The target was rRNA small subunit methyltransferase H, from Gammaproteobacteria.

Target sequence: MMENYKHTTVLLDEAVNGLNIRPDGIYIDGTFGRGGHSRLILSRLGAEGRLLAIDRDPQAIAVAQTIDDPRFSIVHGPFSQLAEYVGERNLTGKIDGILLESRRLFPAA

Starting nanobody (numbered sequentially, not by an antibody scheme): QLQLVESGGGLVQAGGSMRLSCAASRNIIDYYMGWHRQAPGKQRELVAKIYGGKTYYADSVKGRFTISRDNTKNTVYLQMNSLKVEDTAVYYCAAGLWIDDWDYWGQGTQVTVSS

Backbone model:
């Protein structure tokens, strides 16, 4: 019961720590999911930092589109099109790190 | 690149209504979409924007203008009611992938409101 939220918190910190976030850096969250990783990354970014998140799930996109932060952009589509998304935002060659955390690795039950 | 083409402008009597359309060259679901206007001798100003089911309106048009989008037609609309002479301007459709960062612009469509 309480185990699930605690497990999620630990995994978020470890994954984001691995990115070595710089306040002015530009990062990608490969799967937005419920937004846990994205929100933690944003909390470590300064005003010049940027985050691009990706998700195929329309429900995840609906949640992401509620984030009212000029540092954040969400794209609805497959991760395999990453280069296109990056190019559309004029970020080619500027990405400092990519988070490839699979949210579906968590046990549903 | 995203291309935007406005249509629907023209001459209208004060108190009248007009609907502007903005056709996009590709899917717009990821984009902030907005209408800006520029009256003669004035700075361009945001009139309305739409993203993720949320809308914003400048105080000068609130209650009179409605922005909407049809993602299946890649089109954004601006319904303008109770038009005033002060609404006379060139209206531009704009789009961006970051909040308030308008990278793509149409050529504009003239709206003239006569008294």
């Amino acid at each position: 019961m309480m185990e699930n939220y605690k497990h999620t918190t630990v995994l978020l910190d470890e994954a984001v720590n691995g990115l070595n976030i710089r306040p002015d850096g530009i990062y990608i969250d490969g799967t937005f999911g419920r937004g846990g990783h994205s929100r933690l990354i944003l909390s470590r970014l300064g005003a010049e930092g940027r985050l691009l998140a990706i998700d195929r799930d329309p429900q995840a996109i609906a949640v992401a589109q509620t984030i009212d932060d000029p540092r954040f952009s969400i794209v609805h589509g497959p991760f395999s099109q990453l280069a296109e998304y990056v190019g559309e935002r004029n970020l080619t060659g500027k990405i400092d790190g990519i988070l490839l955390e699979s949210r579906r690795l968590f046990p549903a039950a | 690149q995203l291309q935007l083409v406005e249509s629907g402008g023209g001459l209208v009597q004060a108190g009248g209504s007009m609907r502007l359309s903005c056709a996009a060259s590709r899917n717009i679901i990821d984009y902030y979409m907005g209408w800006h206007r520029q009256a003669p001798g004035k700075q361009r100003e945001l009139v309305a924007k739409i993203y993720g089911g949320k809308t914003y309106y400048a105080d000068s048009v609130k209650g009179r203008f409605t922005i909407s989008r049809d993602n299946t037609k890649n089109t954004v609309y601006l319904q303008m009611n109770s038009l005033k002479v002060e609404d006379t301007a060139v209206y531009y459709c704009a789009a961006g992938l970051w909040i308030d960062d308008w990278d793509y612009w149409g050529q504009g469509t003239q709206v003239t409101v006569s008294s």

All structures and binding outcomes here were predicted by computation, and none was measured.

## Candidate 1: p.Gly52His

Gly52, in the binder's CDR2, only grazed target Gln65. With histidine in its place, predicted binding was greatly reduced, and the starting design remained the parent sequence. The model could not place the nanobody reliably, perhaps because a ring had little room where there had been no side chain.

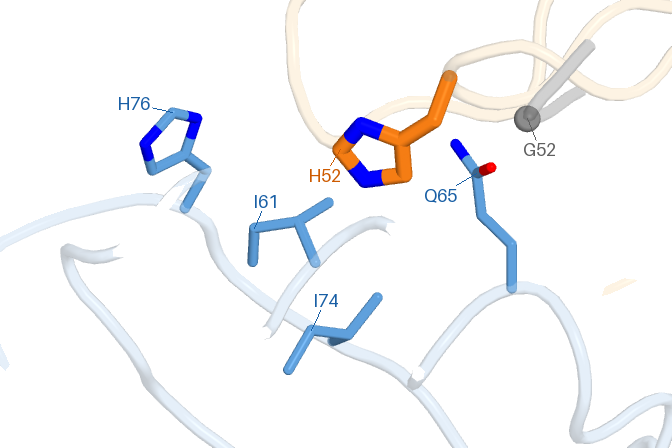
The site of p.Gly52His, with the old residue in gray, the new side chain in orange, and target Ile61, Gln65, Ile74 and His76 in blue. Only one of the repeated predictions is pictured each time, with dashes for its possible hydrogen bonds; only those that persist from model to model count as bonds in the text.

## Candidate 2: p.Tyr51Asn

Asparagine replaced CDR2 Tyr51, which lay against Gln65 on a target helix. The candidate was less likely to bind, by the model, and was dropped. Asn51 hardly reached Gln65. Binder Ile29 and Asp30 gained packing around target His76, but binder Ile99 left target Pro70, and binder Tyr104 lost its hydrogen bond to the backbone of target Glu88. The small amide probably could not replace the ring's broad surface.

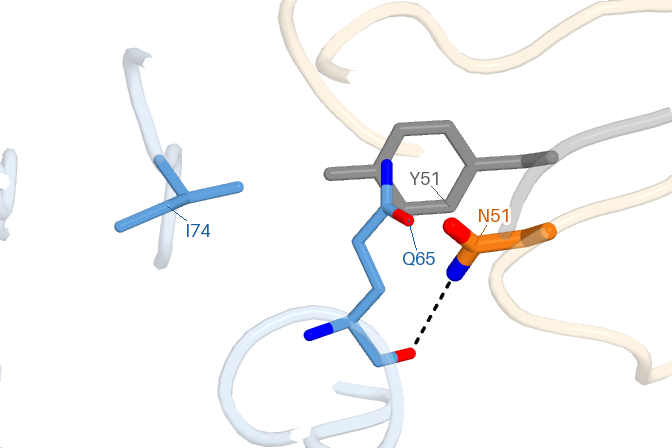
The p.Tyr51Asn mutation beside target Gln65 and Ile74.

## Candidate 3: p.Arg26Lys and p.Gly52Tyr

In the parent sequence, CDR1 Arg26 formed salt bridges with target Glu84 and Glu88, while CDR2 Gly52 brushed target Gln65. Changing them to lysine and tyrosine sharply reduced predicted binding and left no dependable pose. Since lysine kept the positive charge, the ring at position 52 seemed the likelier cause, although the two effects were not separated.

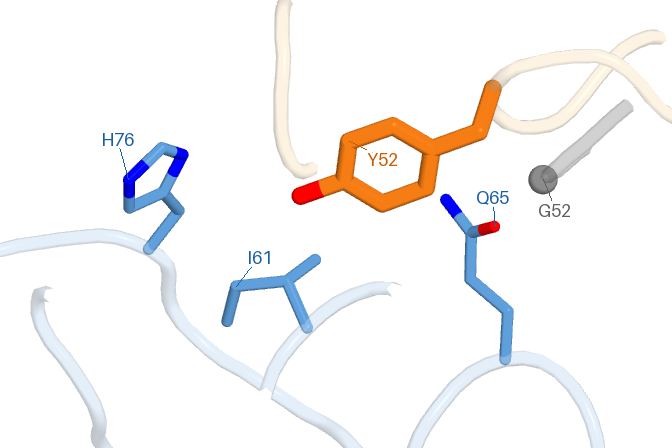
The p.Gly52Tyr mutation with target Ile61, Gln65 and His76.

## Candidate 4: p.Asp30Glu and p.Tyr51Leu

CDR1 Asp30, which rested on target Val75 and hydrogen-bonded to the backbone of target His76, was lengthened to glutamate. Binder Tyr51, against target Gln65, became leucine. Predicted binding was reduced, so neither mutation was kept.

Glu30 preserved the old contacts and added a salt bridge to target Arg89, but it also approached the like charge of target Glu88. Leu51 only skimmed target Gln65 and Asp68, and binder Tyr104 lost its hydrogen bond. Repulsion, poorer packing or both may have outweighed the new bridge.

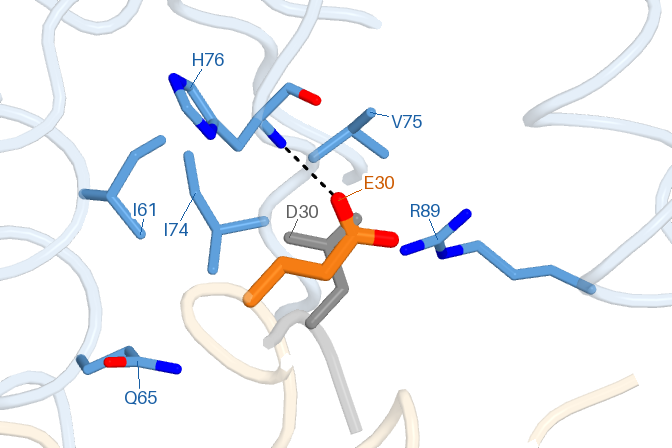
The p.Asp30Glu mutation among target residues including Val75, His76 and Arg89.

## Candidate 5: p.Gly52Leu and p.Ile99Thr

Leucine replaced binder Gly52, at the edge of target Gln65, and threonine replaced CDR3 Ile99, which leaned on target Pro70. The model rated this candidate less likely to bind than the parent sequence.

The nanobody shifted, with Leu52 lying against target Ala64 and Gln65 and making a backbone hydrogen bond to the latter. Other hydrogen bonds appeared, but Thr99 scarcely met Pro70, and binder Leu97 and Trp98 lost their packing on target Glu88 and Arg89, respectively. Making room for leucine may have cost CDR3 some of its fit.

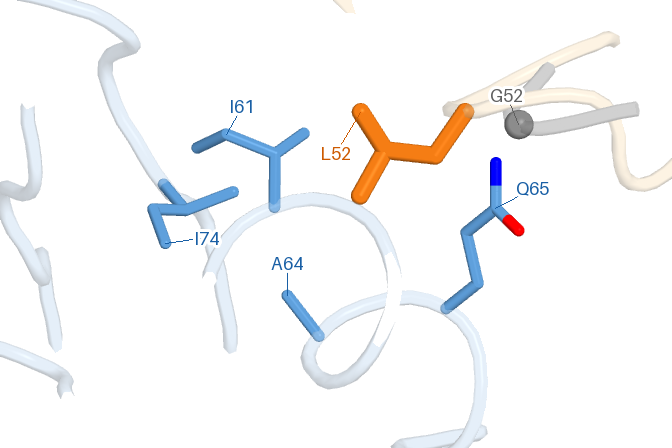
The p.Gly52Leu mutation near target Ile61, Ala64, Gln65 and Ile74.

## Candidate 6: p.Asp30Lys and p.Gly52Leu

This candidate reversed the charge of binder Asp30, which contacted target Val75 and His76, and again replaced binder Gly52, near target Gln65, with leucine. The result was reduced predicted binding.

In a shifted pose, Lys30 formed salt bridges with target Glu84 and Glu88, and Leu52 settled on target Ile61 and His76. Binder Arg26 and Tyr104 lost their bonds to Glu88, so the new bridges seemed to come at the expense of existing interactions.

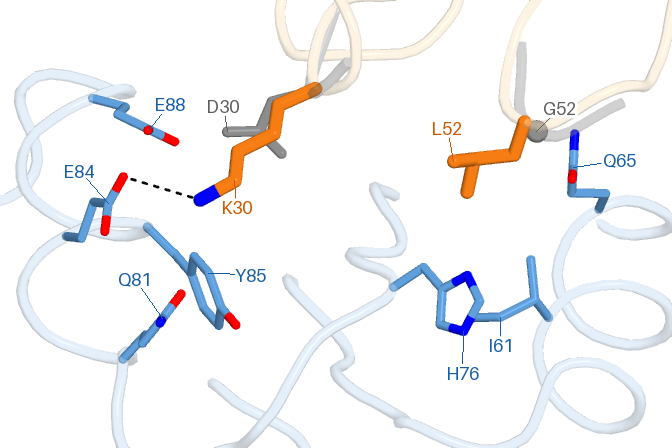
The p.Asp30Lys and p.Gly52Leu mutations, with the old binder laid onto the new pose, near target Ile61, His76, Glu84 and Glu88.

## Candidate 7: p.Tyr51Ser and p.Trp98Tyr

Binder Tyr51, on target Gln65, became serine, and CDR3 Trp98 became tyrosine. The tryptophan had nestled against target strand residues Arg50, Leu51, Phe72 and Ser73, along with Arg71, Arg89 and Leu91. Predicted binding fell steeply, and no trustworthy complex emerged. Tyrosine's smaller ring probably covered this patch less well than the indole, though the serine may have contributed.

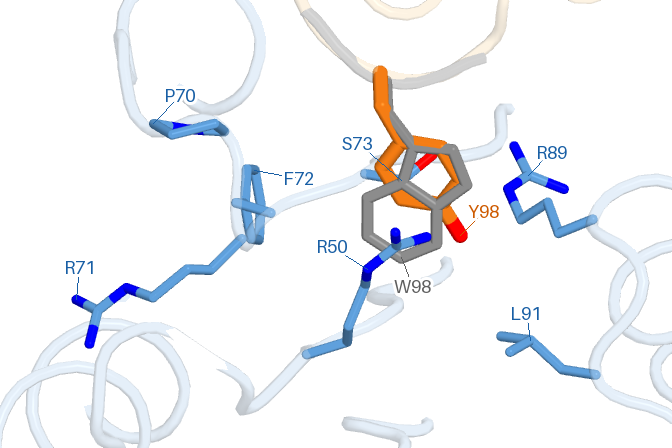
The p.Trp98Tyr mutation, laid onto the earlier design's pose, with target Arg50, Arg71, Phe72, Ser73, Arg89 and Leu91.

## Candidate 8: p.Ile99Val

Binder Ile99, in contact with target Pro70, was shortened by one carbon to valine. By the model, this made the nanobody less likely to bind. Val99 still lay against Pro70 and nothing changed elsewhere, so the contacts did not explain the loss.

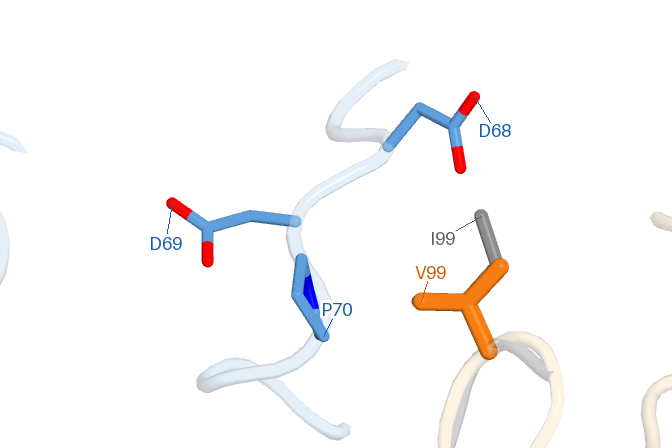
The p.Ile99Val mutation beside target Asp68, Asp69 and Pro70.

## Candidate 9: p.Arg26Phe and p.Tyr51Phe

Phenylalanine replaced both binder Arg26, the partner of target Glu84 and Glu88, and binder Tyr51, which covered target Gln65. The candidate was far less likely to bind, by the model, and its placement was uncertain. Removing the positive charge facing the glutamates was a plausible cause, but loss of the tyrosine hydroxyl could not be ruled out.

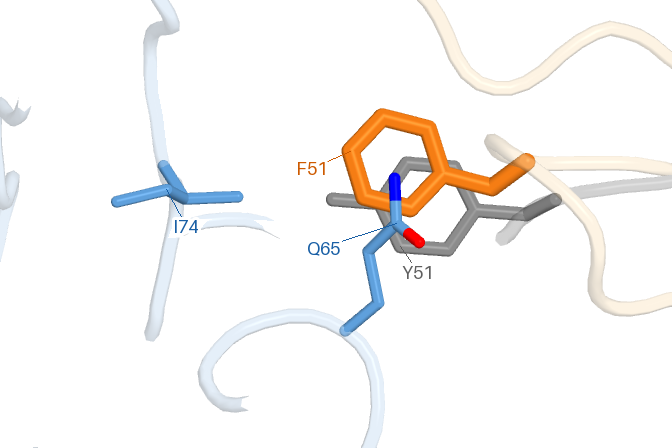
The p.Tyr51Phe mutation with target Gln65 and Ile74.

## Candidate 10: p.Leu97Asp

CDR3 Leu97 made a backbone hydrogen bond to target Ser73 and lay across target Glu88 and Arg89. Aspartate here greatly reduced predicted binding, with no reliable pose to inspect. It likely removed useful nonpolar surface while bringing a negative charge close to Glu88.

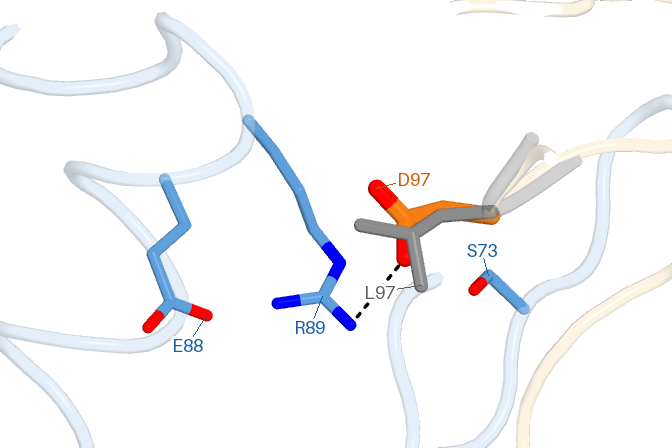
The p.Leu97Asp mutation next to target Ser73, Glu88 and Arg89.

## Candidate 11: p.Arg26Asn and p.Leu97Glu

Binder Arg26, paired with target Glu84 and Glu88, became asparagine, and binder Leu97, touching target Ser73, Glu88 and Arg89, became glutamate. Predicted binding was much reduced, and the model found no convincing arrangement. Both mutations made the binder more negative near Glu88, suggesting a charge mismatch, though neither was isolated.

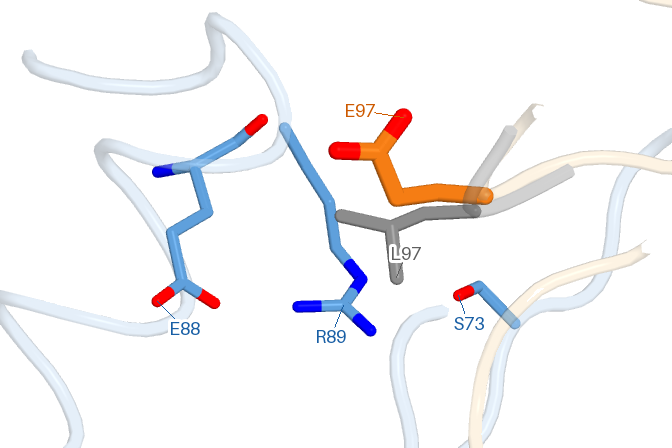
The p.Leu97Glu mutation with target Ser73, Glu88 and Arg89.

## Candidate 12: p.Tyr51Ser

Serine replaced binder Tyr51, the ring against target Gln65, this time as the only mutation. Predicted binding was reduced. Ser51 made only glancing contact, and binder Tyr104 lost its hydrogen bond. Extra CDR1 packing on target His76 and a backbone hydrogen bond from binder Gly52 to Gln65 apparently did not compensate. The loss was milder than in candidate 7, implying that p.Trp98Tyr had added harm there.

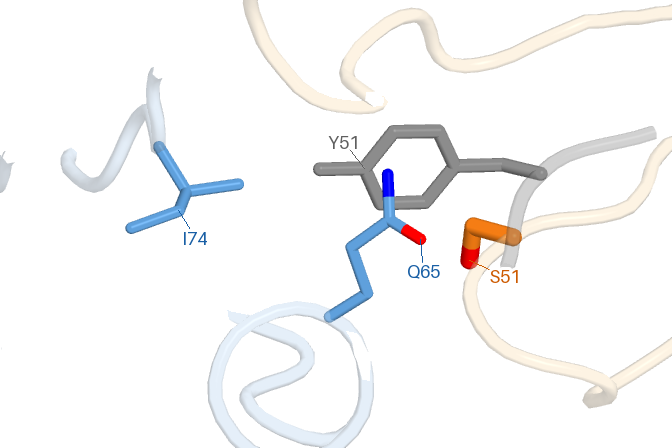
The p.Tyr51Ser mutation near target Gln65 and Ile74.

## Candidate 13: p.Gly52Met and p.Ile99Tyr

Binder Gly52, which brushed target Gln65, grew to methionine, and binder Ile99, on target Pro70, grew to tyrosine. The model judged binding far less likely and could not settle on a pose. Crowding at position 52 would fit the earlier results, but the tyrosine's share was unknown.

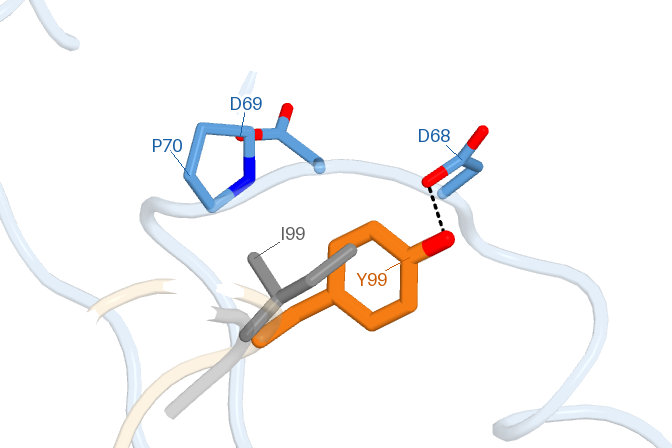
The p.Ile99Tyr mutation beside target Asp68, Asp69 and Pro70.

## Candidate 14: p.Asp30Asn

Binder Asp30, which touched target Val75 and hydrogen-bonded to the backbone of target His76, was exchanged for its neutral amide. This reduced predicted binding, leaving the starting design as the parent sequence. Asn30 kept those contacts, although binder Tyr104 lost its bond to target Glu88. A carboxylate may have been the better hydrogen-bond acceptor, but the local contacts gave no clear explanation.

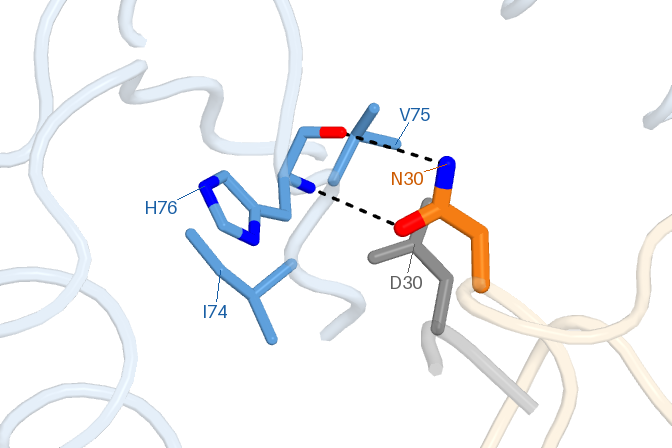
The p.Asp30Asn mutation along target Ile74, Val75 and His76.

## Candidate 15: p.Ile29Phe and p.Tyr32His

In CDR1, Ile29 made a backbone hydrogen bond to target Gln65, and Tyr32 just reached target Ile67. With phenylalanine and histidine in their places, predicted binding was improved, and this candidate became the parent sequence.

Phe29 fitted against target Ile61 and His76, while His32 had no consistent target contact. In CDR3, Ile99 gained contact with target Asp69, and Asp101 formed a salt bridge with target Arg50. An aromatic ring plausibly suited the isoleucine and histidine surface, but the gain could not be assigned to either mutation alone.

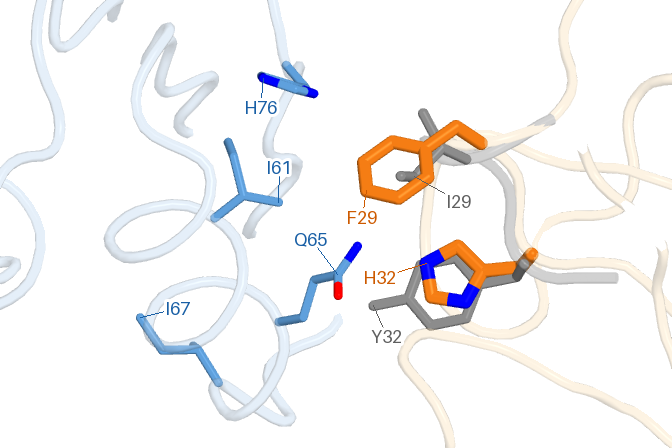
The p.Ile29Phe and p.Tyr32His mutations with target Ile61, Gln65, Ile67 and His76.

## Candidate 16: p.Ile99Lys

In the new parent sequence, binder Ile99 sat against Asp68 and Asp69 in a target loop. Lysine made the nanobody more likely to bind, by the model, and was carried forward. Lys99 lay along target Asp68, Asp69 and Pro70 and formed a salt bridge with Asp68. Its hydrocarbon stem probably preserved packing while its tip offered the acidic loop a charge that valine, threonine and tyrosine lacked.

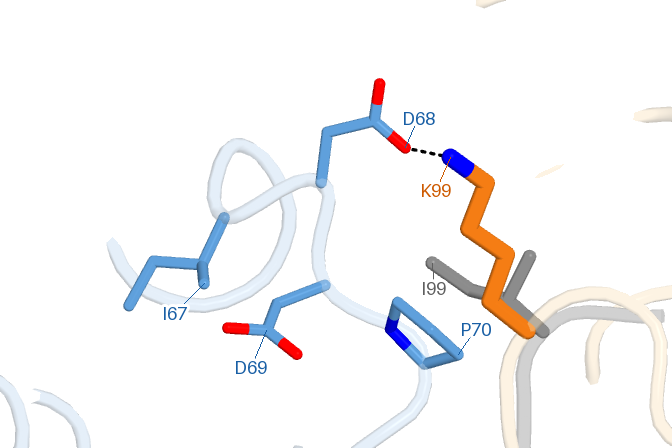
The p.Ile99Lys mutation near target Ile67, Asp68, Asp69 and Pro70.

## Candidate 17: p.Trp98Met

Methionine replaced binder Trp98, which still contacted target Arg50, Leu51, Arg71, Phe72, Ser73, Arg89 and Leu91. A large reduction in predicted binding followed, so the parent sequence kept tryptophan. No credible pose was found. A thin, flexible side chain, though hydrophobic, probably could not reproduce the indole's flat face against the arginines and nonpolar residues.

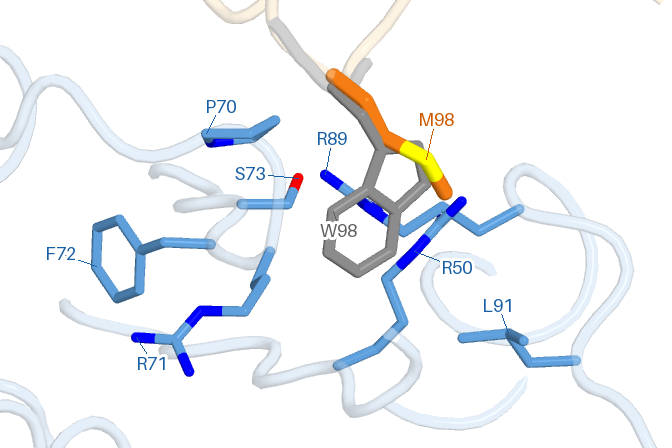
The p.Trp98Met mutation, laid onto the earlier design's pose, among target Arg50, Arg71, Phe72, Ser73, Arg89 and Leu91.

## Candidate 18: p.Gly53Glu and p.Leu97Tyr

CDR2 Gly53, which had no lasting target contact, became glutamate. CDR3 Leu97, with its backbone hydrogen bond to target Ser73 and its packing against target Glu88 and Arg89, became tyrosine. Predicted binding improved over the parent sequence, and both mutations were kept.

Glu53 did not engage the target steadily either, and Tyr97 retained leucine's contacts. Binder Phe29 now reached target Pro58, and binder Lys54 hydrogen-bonded to the backbone of target Thr66. Broader packing by tyrosine or a subtle adjustment of CDR2 may have helped, but the mutations were not tested separately.

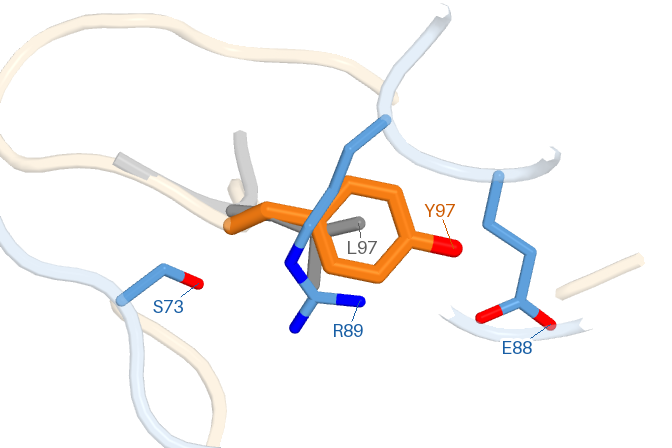
The p.Leu97Tyr mutation beside target Ser73, Glu88 and Arg89.

## What the predictions favored

Candidate 18 was the best design overall, with predicted binding greatly improved over the start and a confidently modelled interface. It carried p.Ile29Phe, p.Tyr32His, p.Gly53Glu, p.Leu97Tyr and p.Ile99Lys.

Final sequence: QLQLVESGGGLVQAGGSMRLSCAASRNIFDYHMGWHRQAPGKQRELVAKIYGEKTYYADSVKGRFTISRDNTKNTVYLQMNSLKVEDTAVYYCAAGYWKDDWDYWGQGTQVTVSS

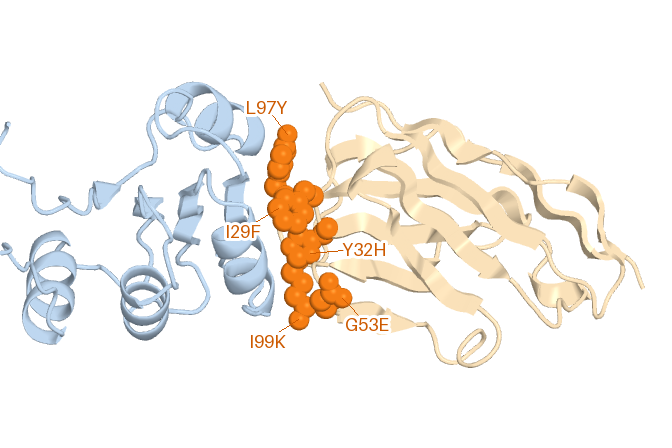
The whole final complex, with the target in pale blue, the binder in pale orange, and side chains that differ from the start as orange spheres.

The predictions favored a CDR3 built around tryptophan at binder position 98, spread over the target's strands. Beside it, they preferred a large uncharged side chain at 97 against target Glu88 and Arg89, and lysine at 99 facing target Asp68.

Elsewhere on the binder, the favored design had arginine at 26 for target Glu88, phenylalanine at 29 for target Pro58, Ile61 and His76, aspartate at 30 for the His76 backbone, and tyrosine at 51 for target Gln65. Binder His32 and Glu53 made no steady contact, and their own value remained unknown.

By the model, the binder changes to avoid were smaller replacements for Trp98 or Tyr51, an acid at 97, valine at 99, and the tested replacements for Asp30. Every candidate with a bulky residue in place of Gly52 also fared worse, as did every one lacking Arg26, although that arginine was never changed alone.